Tuning a nanobody against a DUF4160 domain-containing protein

A leucine stands out from a helix of the target, a DUF4160 domain-containing protein, offering a large hydrophobic side chain beside two small alanines. Acidic residues lie toward one end of this patch, and a proline-rich loop follows the other.

The target sequence is: MPRISEFYGIAVYIYYRDHNPPYFHAIYGDSEAVIDIRSGAILEGSLPRRAGKLVAEWRELHRDELLADWALAESQQPLLPIEPLD

The binder is a nanobody of 114 residues, which starts as: QVQLVESGGGLVQAGGSLRLSCAASGSLFEYSVMGWYRQAPGKQRELVAAINRGGNTAYADSVKGRFTLSRDNAKNTVYLQMNSLKPEDTAVYYCNVFGDQQYWGQGTQVTVSS

This is the structural model for those sequences.
């Protein structure tokens, strides 16, 4: 499962499973959330409050890159890395 | 607003090479990903290659080892070096910027004769 970024103990990855809407996974410790790339809504799971805020900030900056990786995943191509949150 | 201008297409014999360019006018997002798609007559548009601002690349299996995508961030330009061309590479090639708001070039024709 390809990891596309990691910051502050949070690991981010995409794998294409089913469709729409486009989403990514964020893991922090024992917590995992599946998050809508375009809206930022949590589709499944949860994250602790601070990790959730960091992931939300990171998603806002990198939404277009996440959409590019979703397109690559749909085409069964290797994904591009995305810069971590500063 | 971003406009994309492709150049470098043309007619080439099988085994030959072409270099496509795509220059973006306007301000690109700092985290932009640019790429190339192609569409042959009667077929769906397909992803050929993508490159992020850091220079990391991904390629469709059909072009790996023959095509090289590179990026000059100072010029907001991407280059697709196409080597060992085959007739099946014949298509209109479109440059794009990925994202929620997608930007597309007008397309440049590549024709590979046998």
């Amino acid at each position: 499962m390809p990891r596309i970024s990691e910051f502050y103990g949070i690991a981010v990855y995409i794998y294409y499973r089913d469709h729409n809407p486009p989403y990514f996974h964020a893991i922090y410790g024992d917590s995992e959330a599946v998050i809508d790339i375009r809206s930022g809504a949590i589709l499944e799971g949860s994250l602790p409050r601070r990790a959730g805020k960091l992931v939300a900030e990171w998603r806002e900056l990198h939404r277009d890159e996440l959409l590019a990786d979703w397109a690559l995943a749909e085409s069964q191509q290797p994904l591009l890395p995305i810069e971590p949150l500063d | 607003q971003v406009q994309l201008v492709e150049s470098g297409g043309g007619l080439v014999q099988a085994g030959g090479s072409l270099r496509l360019s795509c220059a973006a006018s306007g301000s690109l997002f700092e985290y932009s990903v640019m790429g190339w798609y192609r569409q042959a007559p009667g077929k769906q548009r397909e992803l050929v290659a993508a490159i992020n601002r850091g220079g990391n690349t991904a390629y469709a299996d059909s072009v790996k080892g023959r095509f090289t995508l590179s990026r000059d961030n100072a010029k907001n330009t991407v280059y697709l070096q196409m080597n060992s061309l085959k007739p099946e590479d014949t298509a209109v090639y479109y440059c794009n910027v990925f994202g929620d708001q997608q930007y597309w070039g007008q397309g440049t024709q590549v024709t590979v004769s046998s």

Every structure and binding outcome here comes from computation, and nothing has been measured. Residues are numbered sequentially along each chain, without an antibody numbering scheme. Each step makes one mutation in the template, the best design so far.

In the starting model, that leucine, target L72, meets binder L47 from the framework and A58 from CDR2. Binder F98 in CDR3 covers target A68 and A71. In CDR1, V33 lies against target E65 and A68, and Y31 against target L61, H62 and E65. Binder N52 hydrogen-bonds to the backbone of target P81, and binder N56 rests on the same proline. Binder D100 forms a salt bridge with target R38 and a backbone hydrogen bond to target D64.

We begin with A58->V in CDR2, and the modelled interaction gets weaker. The alanine touches target L72, whereas the valine meets P78 and L80 in the target's loop. Binder V33 and L47 also gain loop contacts, but binder Y31 loses its helical partners. The branched side chain may be too bulky to let the binder sit as before.

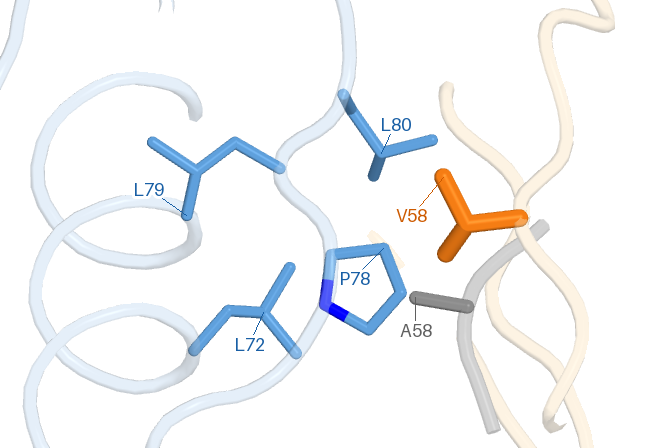
Close-up of A58->V, with the old side chain in gray, the new one in orange, and target L72, P78, L79 and L80 in blue. These views use one predicted model apiece and draw its polar contacts as dashes; the discussion ignores those that don't recur across predictions.

F98->S, in CDR3, is expected to hurt badly. The phenylalanine covers target A68 and A71, while serine only grazes A68. Binder Y31 also loses its packing, and new contacts elsewhere do not compensate. Alanines leave a low, nonpolar stretch on a helix, and it probably takes a large side chain to reach and bury it.

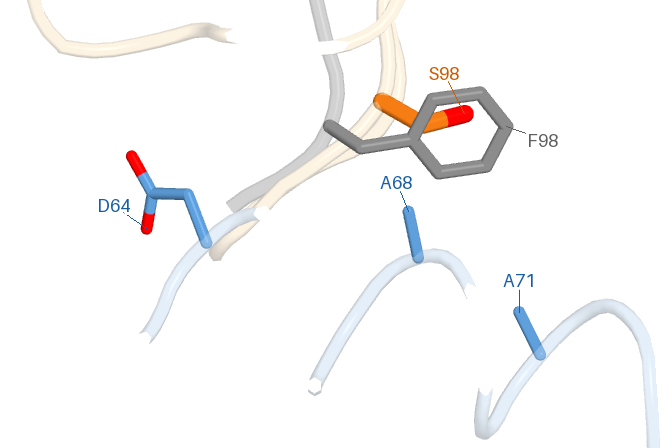
F98->S beside target D64, A68 and A71.

With Y31->I in CDR1, the modelled interaction weakens. Tyrosine lies across target L61, H62 and E65, but isoleucine finds no lasting partner, and the hydrogen bond from binder D100 to target D64 disappears. A shorter, purely aliphatic side chain seems a poor substitute on this partly polar surface.

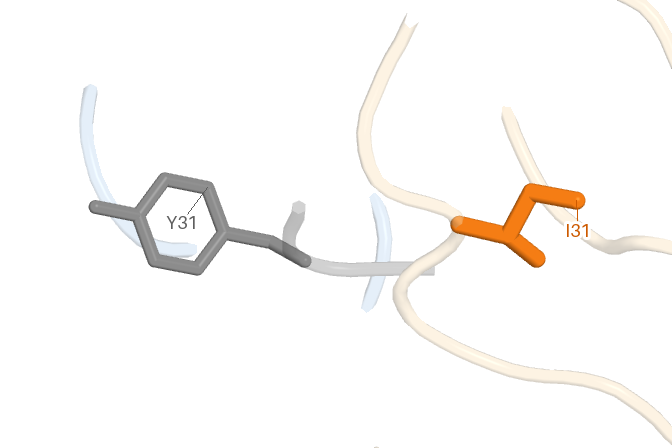
Y31->I with the old binder laid onto the new pose and no target residue near enough to draw.

The next step, T57->V in CDR2, is expected to hurt. Either residue only brushes target L80, yet binder Y31 comes away from target L61, H62 and E65. Valine has nearly the shape of threonine, with a methyl in place of the hydroxyl, so the hydroxyl may help support the binder's own conformation.

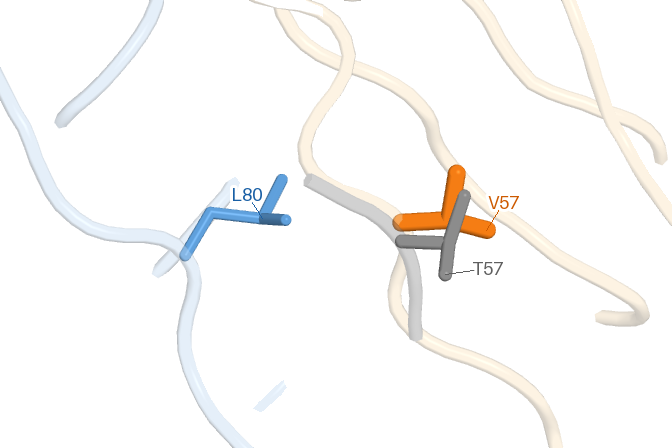
T57->V next to target L80.

Back in CDR1, Y31->W gives a weaker modelled interaction. Tryptophan keeps none of the tyrosine's steady contacts with target L61, H62 and E65. Taken with the isoleucine result, this suggests that neither hydrophobicity nor an aromatic ring is enough, and that the size or hydroxyl of tyrosine matters.

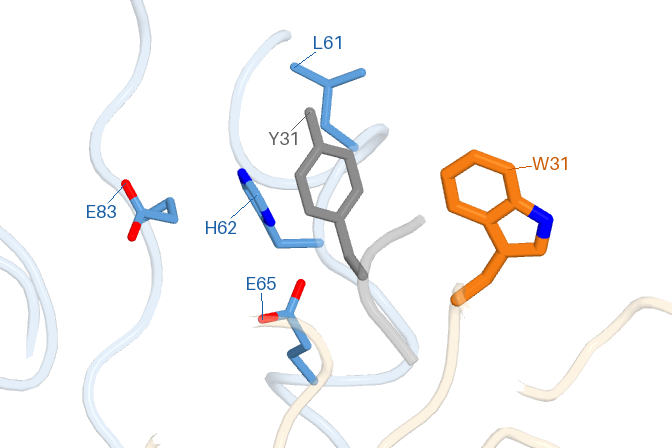
Y31->W with target L61, H62, E65 and E83.

F29->Y adds a hydroxyl to another CDR1 ring and is expected to hurt. The phenylalanine's faint contacts with target L61 and D64 vanish, along with the backbone hydrogen bond from binder D100 to target D64. A residue at the margin can apparently influence how another loop meets the target.

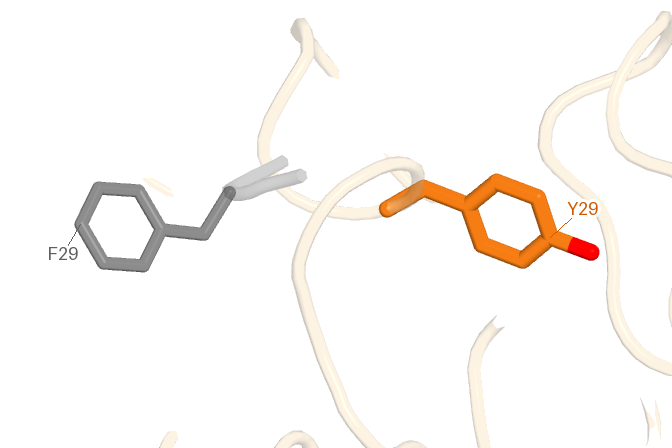
F29->Y with the old binder superimposed on the new pose and no target residue within drawing range.

When CDR2 takes N52->W, the modelled interaction gets much weaker. The asparagine hydrogen-bonds to the backbone of target P81, whereas the tryptophan variant cannot be placed reliably on the target. There are thus no new contacts to interpret, though a large ring plausibly does not fit where a small amide does.

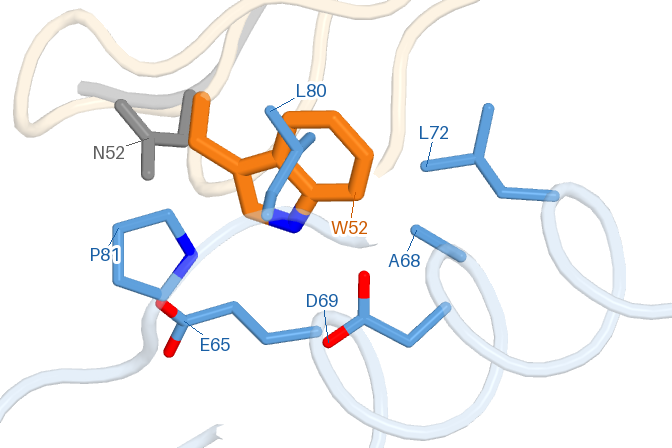
N52->W laid onto the earlier design's pose, among target E65, A68, D69, L72, L80 and P81.

G99->Y, in CDR3, is expected to hurt a great deal. Glycine sits just within reach of target D64 and L67, and tyrosine, for all its size, only skims D64. The binder shifts, gaining contacts with target L80, Q77 and E65 while its own Y31 loses its packing. This position may need the small size or backbone freedom of glycine.

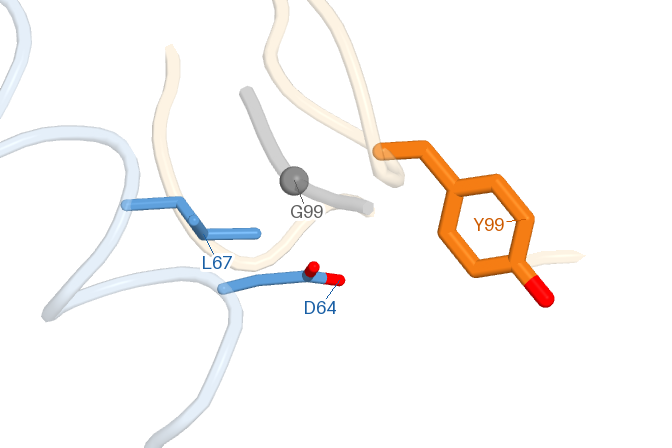
G99->Y near target D64 and L67.

Lengthening a CDR1 side chain with V33->L makes the modelled interaction far weaker. Valine fits against target E65 and A68, but with leucine the prediction settles on no trustworthy arrangement. Such a large effect from one extra carbon and a moved branch suggests a tight space against the helix.

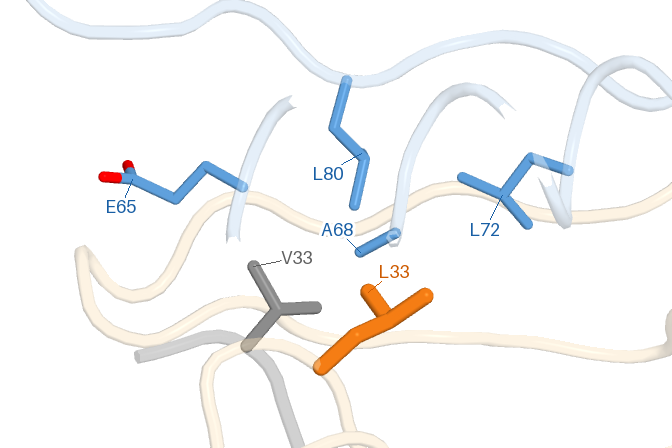
V33->L with target E65, A68, L72 and L80.

I51->T in CDR2 is expected to hurt severely. The isoleucine has no persistent contact with the target, and threonine hardly reaches target L80. Even so, the binder moves, with the same gains and the same loss of its Y31 packing as for G99->Y. The isoleucine probably faces inward and braces CDR2, a job that a smaller, polar residue would do poorly.

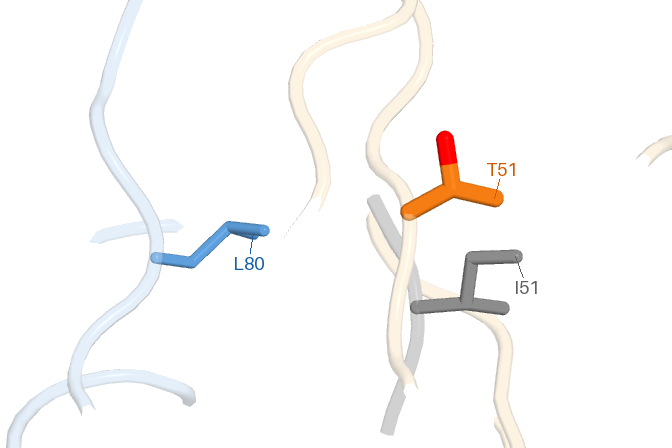
I51->T alongside target L80.

N56->F, also in CDR2, leaves the modelled interaction about the same. Both side chains rest on target P81. Aromatic rings often pair well with proline, but this one brings no evident benefit, and the starting design remains the template.

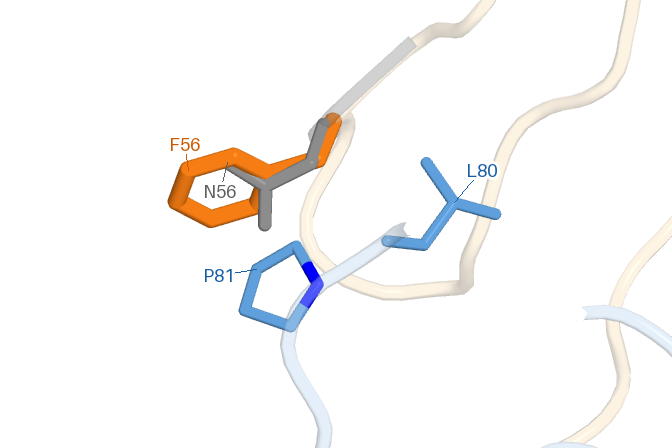
N56->F beside target L80 and P81.

At the same position, N56->D is expected to help, and this variant becomes the template. Aspartate lies against target P81 just as asparagine does, so the contacts do not explain the gain. Because the two are so alike in shape, the added negative charge is a possible cause, although no new salt bridge appears.

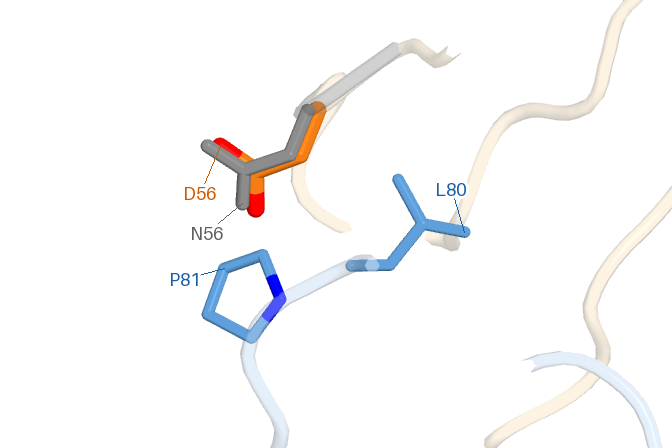
N56->D beside target L80 and P81.

On the template now carrying D56, T57->I weakens the modelled interaction. Contact with target L80 stays marginal. Binder D100 gains a salt bridge with target R63, but binder Y31 loses target H62 and E65. An additional ion pair does not necessarily offset packing lost elsewhere.

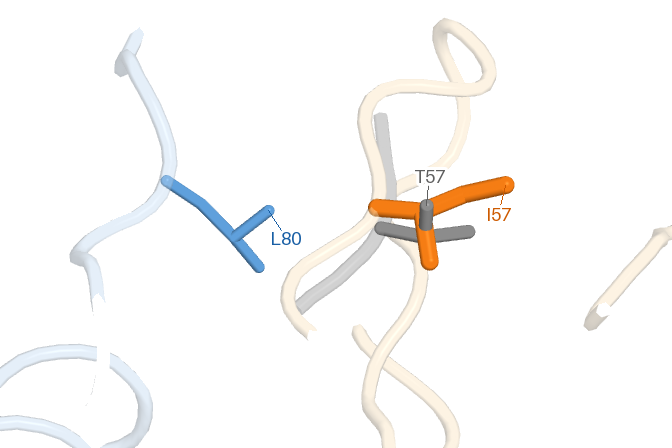
T57->I next to target L80.

D56->W is expected to hurt, so the aspartate stays. Tryptophan still sits on target P81, and the contacts offer no explanation. Since phenylalanine merely matches asparagine here, the cost may come more from giving up the aspartate than from adding bulk.

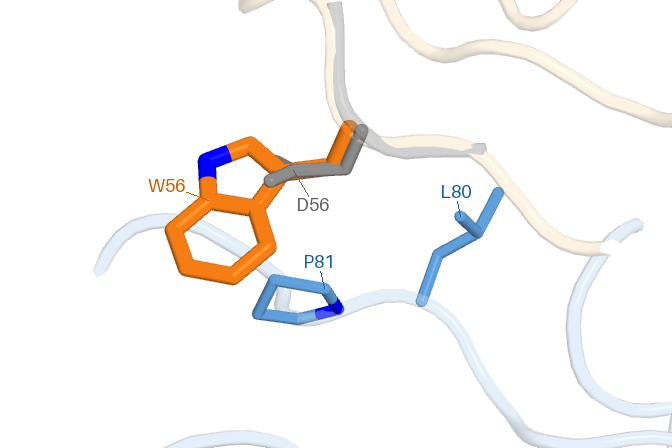
D56->W with target L80 and P81.

In CDR1, F29->L makes no appreciable difference to the modelled interaction and is not carried forward. Leucine keeps a light touch on target D64 and drops the one on target L61. Unlike tyrosine, it preserves the hydrogen bond made by binder D100, so this position may prefer a wholly nonpolar side chain without needing a ring.

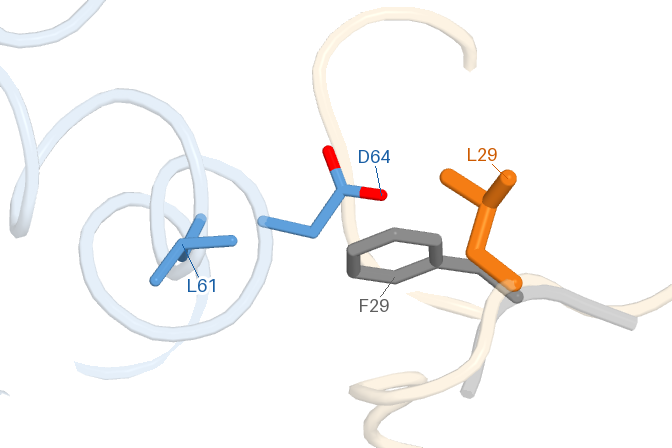
F29->L near target L61 and D64.

With T57->L, the modelled interaction gets weaker. Leucine, like threonine, scarcely meets target L80. The salt bridge from binder D100 to target R63 appears again, while binder Y31 loses target E65. Valine, isoleucine and leucine all remove the hydroxyl and all disturb binder Y31, which points to an indirect, structural role for the threonine.

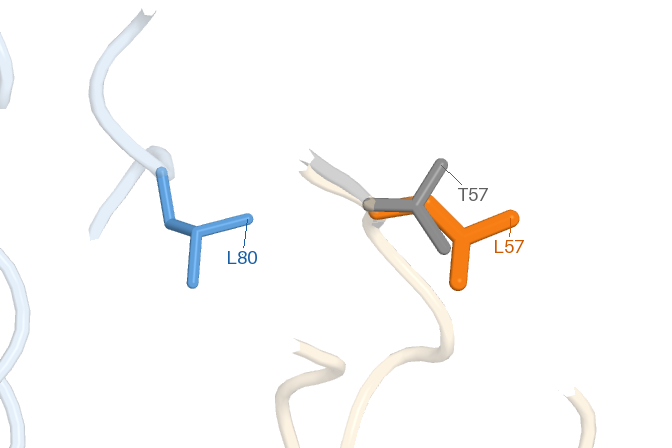
T57->L alongside target L80.

A58->S in CDR2 is expected to help, and it joins D56 in the template. Before this mutation, the alanine touches both L72 and L80 of the target. Serine keeps those contacts and adds a hydrogen bond to the backbone of target P78, while binder A50 comes against target L72. In contrast to valine, serine seems small enough to preserve the fit, and its hydroxyl finds a polar partner in the loop.

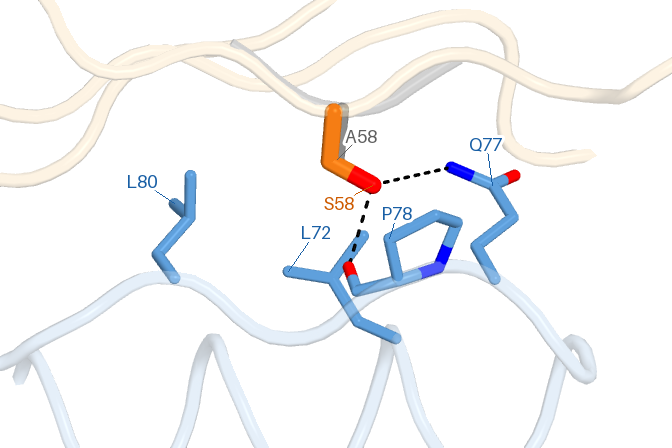
A58->S among target L72, Q77, P78 and L80.

The best design overall is N56->D/A58->S. Its modelled interaction is much stronger than that of the starting nanobody, and its interface is predicted with confidence.

Its sequence is: QVQLVESGGGLVQAGGSLRLSCAASGSLFEYSVMGWYRQAPGKQRELVAAINRGGDTSYADSVKGRFTLSRDNAKNTVYLQMNSLKPEDTAVYYCNVFGDQQYWGQGTQVTVSS

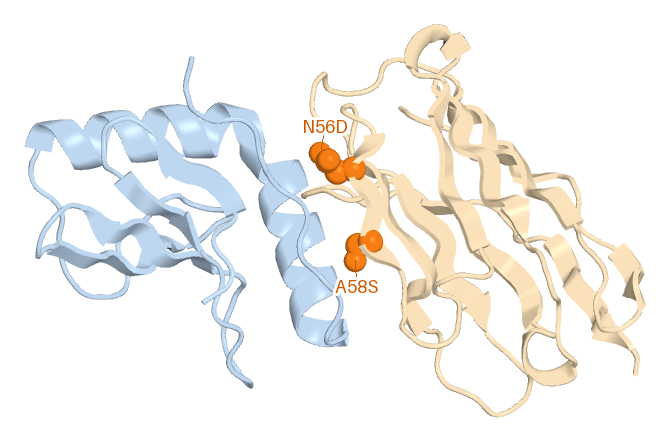
The whole final complex, with the target in pale blue, the binder in pale orange and the side chains changed by N56->D/A58->S as orange spheres.

The predictions favor a binder that holds the target's helical face and the following loop together. On the helical face, they favor tyrosine at binder position 31 for target L61, H62 and E65, a compact valine at 33, and a large hydrophobic side chain such as phenylalanine at 98 over target A68 and A71. Binder L47 and A50 cover target L72, and binder D100 pairs with target R38, although no step tests these positions. Along the loop, the predictions favor small polar binder residues: asparagine at 52 and serine at 58 to hydrogen-bond with the target backbone, and aspartate at 56 against target P81.

They disfavor bulkier side chains at binder positions 33, 52 and 99, valine at 58, and tyrosine at 29, where phenylalanine and leucine both serve. They also favor keeping binder I51 and T57, little as these touch the target. New contacts are a poor trade when they come with a loosened binder Y31, since every variant that loses some of its packing has a weaker modelled interaction.